The target is a bacterial DUF3224 domain-containing protein.

Target sequence: MNQATGKFQVKGTPVELDSVTKQIGAMRMSFDKTFEGVLNATSVVAMMGIMDQSTGSGAYVALEKIDGELASKKGSFCLAHSSSMNRGIPKQSITVVPGSGTNELVGLSGSMEIEIKDGQHFYSFTYSFE

Starting nanobody sequence: QVQLQESGGGLVQAGGSLRLSCAASGFTFRTYSMGWYRQAPGKEREFVAAINVYDRTNYADSVKGRFTISRDNAKNTVYLQMNSLKPEDTAVYYCAAGLVFFDWRKRYWGQGTQVTVSS

The two are predicted to dock like this:
Amino acid sequence: MNQATGKFQVKGTPVELDSVTKQIGAMRMSFDKTFEGVLNATSVVAMMGIMDQSTGSGAYVALEKIDGELASKKGSFCLAHSSSMNRGIPKQSITVVPGSGTNELVGLSGSMEIEIKDGQHFYSFTYSFE
Amino acid sequence: QVQLQESGGGLVQAGGSLRLSCAASGFTFRTYSMGWYRQAPGKEREFVAAINVYDRTNYADSVKGRFTISRDNAKNTVYLQMNSLKPEDTAVYYCAAGLVFFDWRKRYWGQGTQVTVSS
Repeated sequence: MNQATGKFQVKGTPVELDSVTKQIGAMRMSFDKTFEGVLNATSVVAMMGIMDQSTGSGAYVALEKIDGELASKKGSFCLAHSSSMNRGIPKQSITVVPGSGTNELVGLSGSMEIEIKDGQHFYSFTYSFE
Repeated sequence: QVQLQESGGGLVQAGGSLRLSCAASGFTFRTYSMGWYRQAPGKEREFVAAINVYDRTNYADSVKGRFTISRDNAKNTVYLQMNSLKPEDTAVYYCAAGLVFFDWRKRYWGQGTQVTVSS
């Protein structure tokens, strides 16, 4: 297993809701990310989530497409996010979508962890190729 | 750096009204849910109202029908209109930027503004 670490910047934008999303009571966000370090890439994220601010509880799912370089290998791949919080206690899973790697990233698998310190976003991506 | 600054507090007689404001800077305001909390002496901080990025609102039962939260994304400001005030509404009122999906660990708080309702 290989590991890539670094920083990323993220900018979010609310997305107009369709009728099903309104019925669920969910929010939609899109994000643009710029990754620095061993993963040198940009990404776009589509997110749907439910949050109860009064209790600090909720969940979101997202799909993300990353395009750029991973340890000097060029290509793109996708991540699937599943995250929840239960009264302030988080659980999160971010994994490579099977079969999503392109070009030099064909066969990529792995998982990512995100950490935020002093307003700065950090990633730790554990990955391998088949 | 994130800053939330409340204003509009003061002393008011029961049955009166006040409007609180909270000016925000240091983050992309339109992407956050915003809220108001309050803390009376000797009590835990409690939820009052929240407004999300689609302007949907949620209220504590104790204030429904009397308080209205609103936001102005052009001014980076959230408001709390408080009508039919009661002595039990006496508290320090805090503005809060809500938890965000990418960073569940941190809610940002203002310094608070005192509201005192005399009988």

All structures and outcomes here come from computation, not from experiment.

## Variant 1

Q: What does D103G do in the nanobody's CDR3 loop?

A: It ranks worse than the starting design, our first reference. Asp103 rests against target Ile116, whereas with glycine no reliable complex is modelled. Losing that contact or loosening the loop could be responsible.

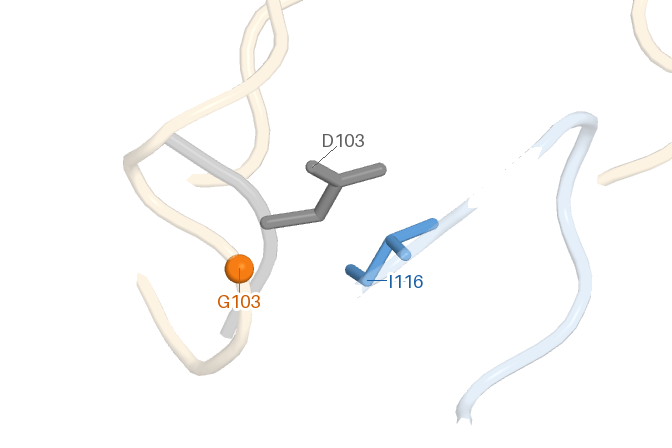
D103G is shown beside target Ile116, with the old side chain gray, the new residue orange and the target blue. Throughout, dashed lines are the polar contacts of just the one model drawn; the text counts only contacts that most of the models share.

## Variant 2

Q: How does Y54L in CDR2 fare?

A: It is predicted to destabilize the complex. Tyr54 hydrogen-bonds to the target backbone at Val15 and Arg28 and touches Leu17 and Met27. Leucine's side chain cannot form those bonds, which may matter in this arrangement, and the nanobody's placement becomes uncertain.

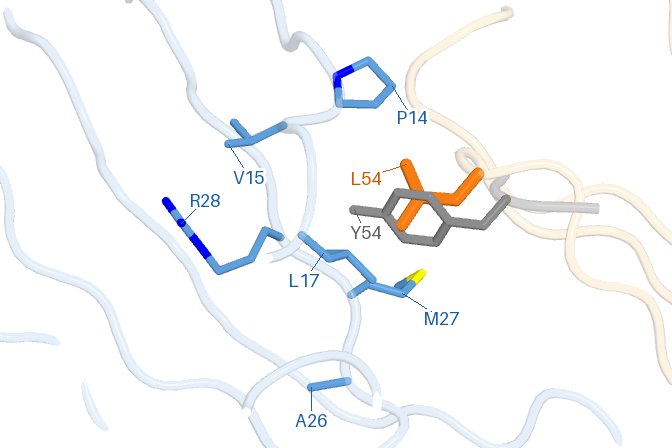
Y54L is shown with target Val15, Leu17, Met27 and Arg28.

## Variant 3

Q: What happens with R30S+F102N+R105Y+R107Y, in CDR1 and CDR3?

A: The variant ranks worse and has no dependable pose. In the reference, Phe102 meets target Val10, Phe31, Lys33 and Tyr60, while nanobody Arg105 and Arg107 hydrogen-bond to the target backbone. Disturbing any of these could contribute.

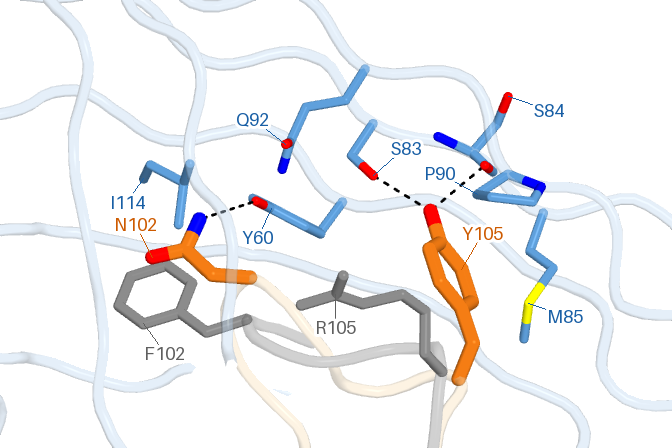
F102N+R105Y appears with target Tyr60, Met85, Gln92 and Ile114.

## Variant 4

Q: How does Y54M+R56T+F101A+W104S compare?

A: It ranks far worse, with no credible placement. CDR3's Phe101 and Trp104 cover a largely hydrophobic target patch including Met47, Met51, Tyr60 and Met85. Alanine and serine probably leave it exposed, though the CDR2 substitutions may also hurt.

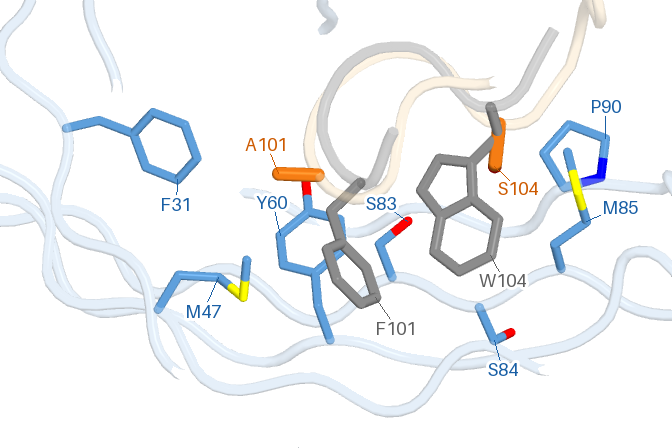
F101A+W104S appears with target Met47, Tyr60, Ser83 and Met85.

## Variant 5

Q: What follows from Y54L+G98S+F101N+F102L?

A: A large destabilization is predicted, and the pose is unresolved. Y54L is already unfavorable alone. Removing both CDR3 phenylalanine rings from around target Tyr60 may add to the cost, especially with polar asparagine at position 101.

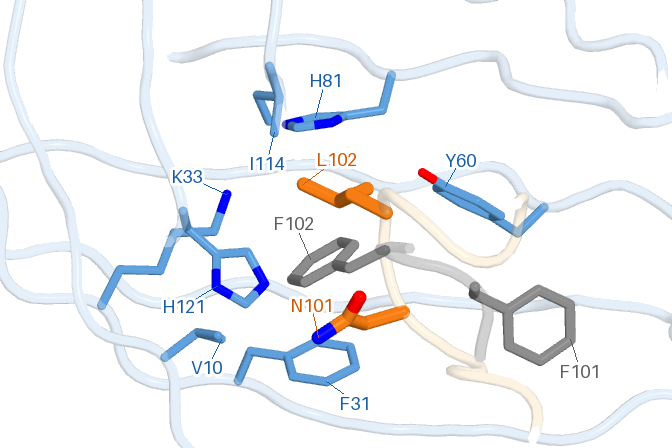
F101N+F102L is drawn with target Val10, Phe31, Lys33 and Tyr60.

## Variant 6

Q: Where does S33G+V53M+F101Y+R105Y rank?

A: Worse than the reference. It alters nanobody residues that contact target Gln53, Pro14, Met47 and Ile116, respectively. Without a trustworthy model of the new contacts, the cause stays open.

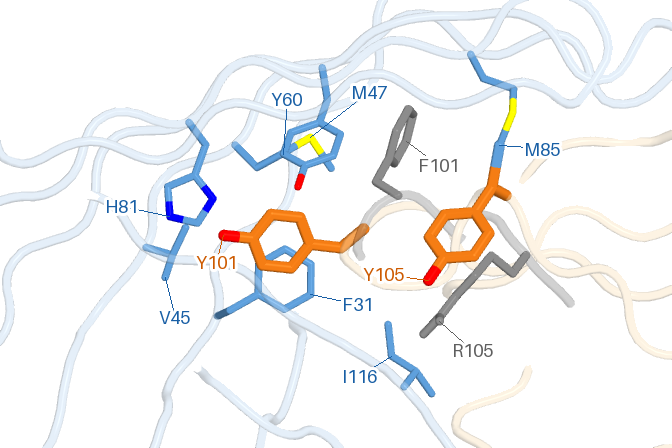
F101Y+R105Y is drawn with target Phe31, Met47, Tyr60 and Ile116.

## Variant 7

Q: What is the effect of R30Y+T31I+Y54F+R105S?

A: The set is predicted to destabilize the complex, leaving its geometry uncertain. Phenylalanine lacks Tyr54's hydrogen-bonding hydroxyl, and serine lacks Arg105's reach toward target Ile116. Lost bonds to the target backbone are therefore a plausible cause.

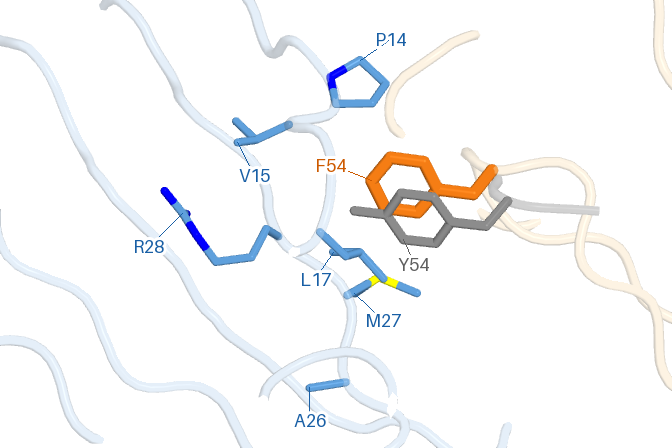
Y54F is shown with target Val15, Leu17, Met27 and Arg28.

## Variant 8

Q: How does T31I+Y54V+R56S+F101I, spanning all three CDRs, fare?

A: It ranks better and becomes the reference. The nanobody's Ile31 meets target Phe31, where threonine touched Met29. Its Ile101 also reaches Phe31, retaining Met47 and Tyr60. Val54 gives up tyrosine's hydrogen bonds and lies against target Pro14 and Met27, while Ser56 loses only marginal contacts.

The pose shifts too, bringing nanobody Val2 to target Asp118 and nanobody Leu99 to target Ile116. Compact, branched side chains may fit this hydrophobic face better, but no single substitution can take the credit.

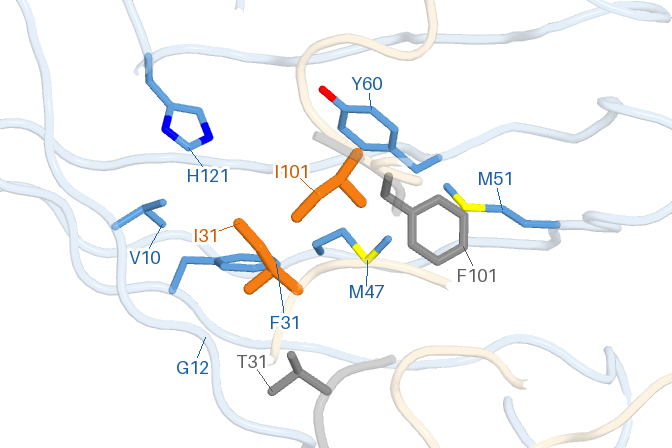
T31I+F101I appears with target Val10, Phe31, Met47 and Tyr60.

## Variant 9

Q: What does F102D do in CDR3?

A: It is predicted to stabilize the complex and is carried forward. Phe102 lies against target Val10, Lys33, His81 and Ile114. Aspartate forms a salt bridge with that lysine, keeping the Ile114 contact and its own backbone's hydrogen bonds to target Tyr60 and Gln92. Pairing the charge apparently outweighs the lost ring.

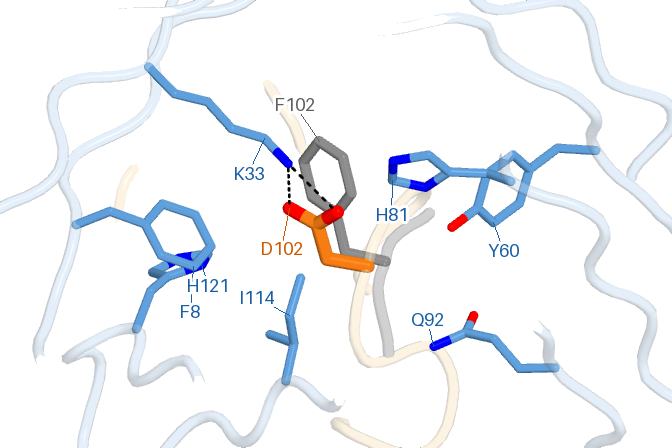
F102D is shown with target Lys33, Tyr60, Gln92 and Ile114.

## Variant 10

Q: What about Y108F, at the end of CDR3?

A: It ranks far worse. Tyr108 hydrogen-bonds to the backbone of target Gly119, and the phenylalanine variant cannot be placed reliably. Because only a hydroxyl is removed, that bond likely serves as an anchor.

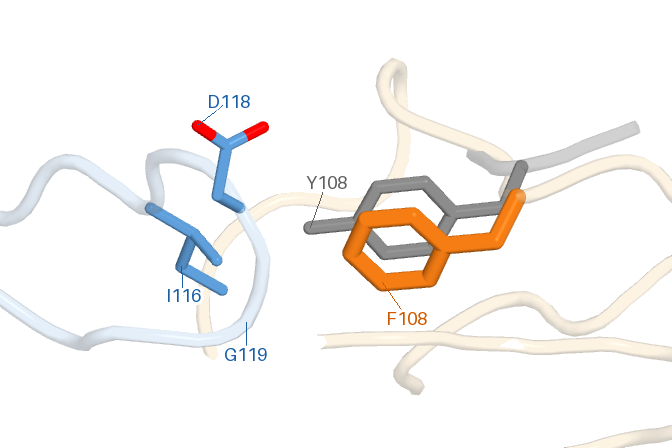
Y108F is drawn with target Ile116, Asp118 and Gly119.

## Variant 11

Q: How does N58K in CDR2 compare?

A: It ranks better and joins the reference. Asn58 hydrogen-bonds to target Asp52. Lysine makes a salt bridge there instead and adds a hydrogen bond to target Ser54, so its length and positive charge seem to suit this acidic spot. Elsewhere, nanobody Arg105 and Arg107 gain contacts with target Met85 and Gln53.

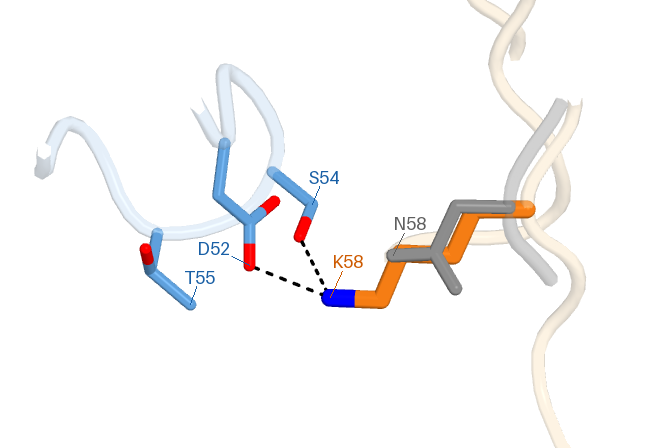
N58K appears with target Asp52, Ser54 and Thr55.

## Variant 12

Q: What happens with V53F+L99Q+D102Q+W104F?

A: They are predicted to destabilize the complex greatly. Phe53 reaches more target methionines, but neutral Gln102 loses the salt bridge to target Lys33. Phe104 covers less of the target than tryptophan and cannot hydrogen-bond to its Ser83, and position 99 loses a backbone bond to target Gln53. These losses probably outweigh the added packing.

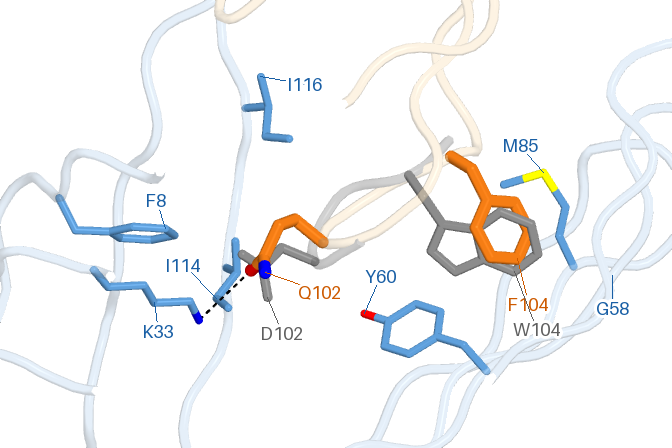
D102Q+W104F is shown with target Lys33, Tyr60, Met85 and Ile114.

## Variant 13

Q: Where does R30Q+K58R+D102G+R107K rank?

A: Far worse than the reference. The lysine and arginine swaps preserve their bonds, but Gly102 keeps only its backbone bonds, losing target Lys33 and Ile114. The missing salt bridge is a likely contributor, although nanobody Tyr37 and Asp103 lose contacts too.

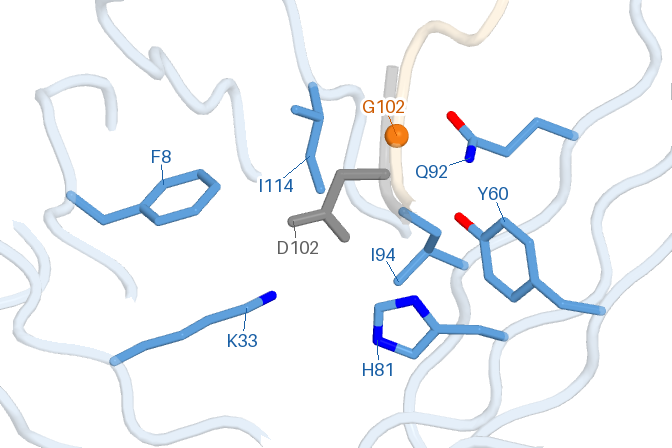
D102G is drawn with target Lys33, Tyr60, Gln92 and Ile114.

## Variant 14

Q: What is the effect of D103V in CDR3?

A: Strong destabilization is predicted, with no convincing pose. Asp103 now lies along target Ile114, Glu115 and Ile116, hydrogen-bonding to the last one's backbone. Neither valine nor the earlier glycine has a polar side chain, suggesting that this bond matters.

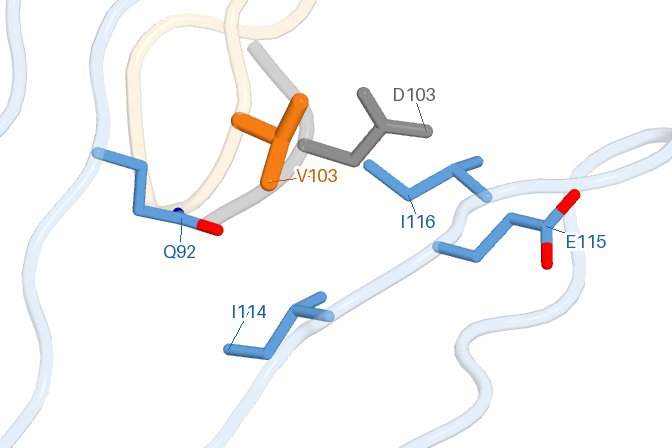
D103V appears with target Ile114, Glu115 and Ile116.

## Variant 15

Q: How does G26P+L99V+R105Q+Y108F fare?

A: It ranks far worse. Val99 loses the backbone bond to target Gln53, and Gln105 no longer touches target Met85. Phe108 leans on target Ile116 instead of bonding to Gly119. Since Y108F is costly alone, it may explain much of the drop.

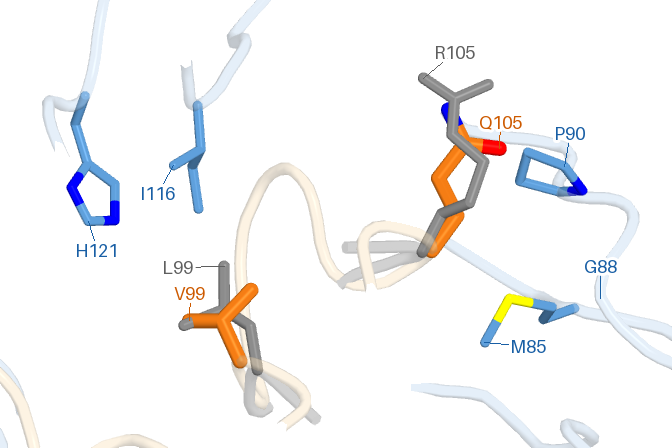
L99V+R105Q is shown with target Met85, Pro90 and Ile116.

## Variant 16

Q: What follows from R30S+G98R+I101F+K106E?

A: The complex is predicted to be much less stable. Phe101 keeps isoleucine's partners and adds target Val45, Ala62 and His81, while nanobody Arg107 loses its bond to target Gln53 and Ser30 leaves target Pro14. These contacts do not clearly explain so large a drop.

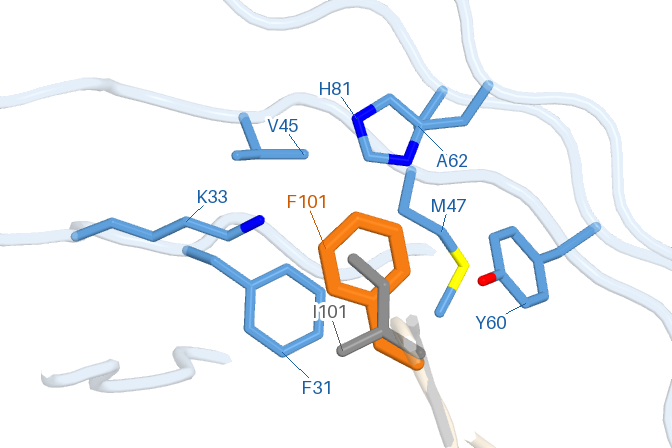
I101F is drawn with target Phe31, Val45, Met47, Tyr60 and His81.

## Variant 17

Q: How does R30V+S33R+D102T+Y108R compare?

A: It ranks far worse, and no reliable arrangement emerges. It replaces both Asp102, which pairs with target Lys33, and Tyr108, which bonds to target Gly119. Either loss could matter, as could bulky Arg33 in the nanobody's CDR1.

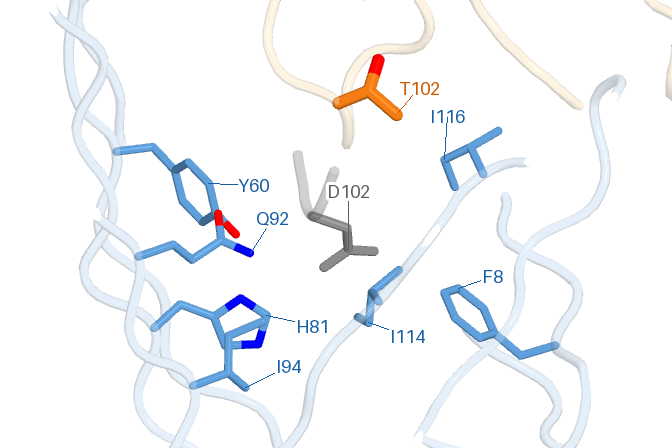
D102T is overlaid on the reference pose, with target Tyr60, His81, Gln92 and Ile114.

## What the predictions favor

The best design is variant 11, which carries T31I+Y54V+R56S+N58K+F101I+F102D. It ranks far better than the start, and its interface is confidently modelled.

Final sequence: QVQLQESGGGLVQAGGSLRLSCAASGFTFRIYSMGWYRQAPGKEREFVAAINVVDSTKYADSVKGRFTISRDNAKNTVYLQMNSLKPEDTAVYYCAAGLVIDDWRKRYWGQGTQVTVSS

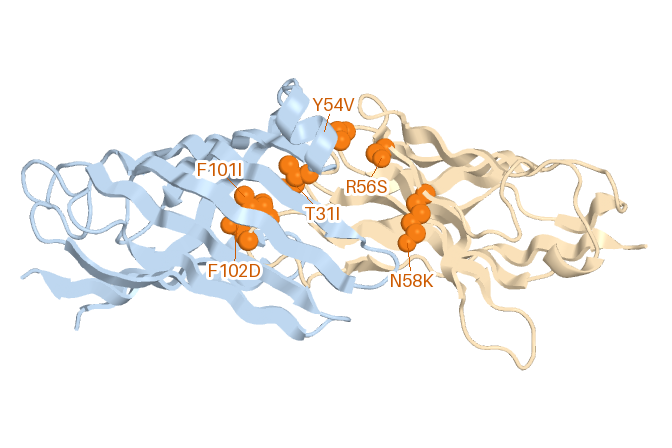
The final complex shows the target in pale blue and the nanobody in pale orange, with substituted side chains as orange spheres.

The predictions favor hydrophobic side chains against the target's strands, around Met27, Met29, Phe31, Met47, Met51 and Tyr60. The nanobody covers these with branched Ile31, Val53, Val100 and Ile101, plus the broad ring of Trp104, which also hydrogen-bonds to target Ser83. Support for these choices comes from modelled contacts and combined substitutions.

Single substitutions give clearer evidence for the surrounding polar anchors. The nanobody does best with an acid at 102 facing target Lys33, a base at 58 facing target Asp52, and its Asp103 and Tyr108 bonding to the target backbone at Ile116 and Gly119.

The predictions argue against removing those charges or hydrogen-bonding groups and, less directly, against shrinking Trp104. They also give no support for adding bulk just to touch more of the target: phenylalanines introduced at nanobody positions 53 and 101 gain contacts, yet the variants carrying them rank far worse.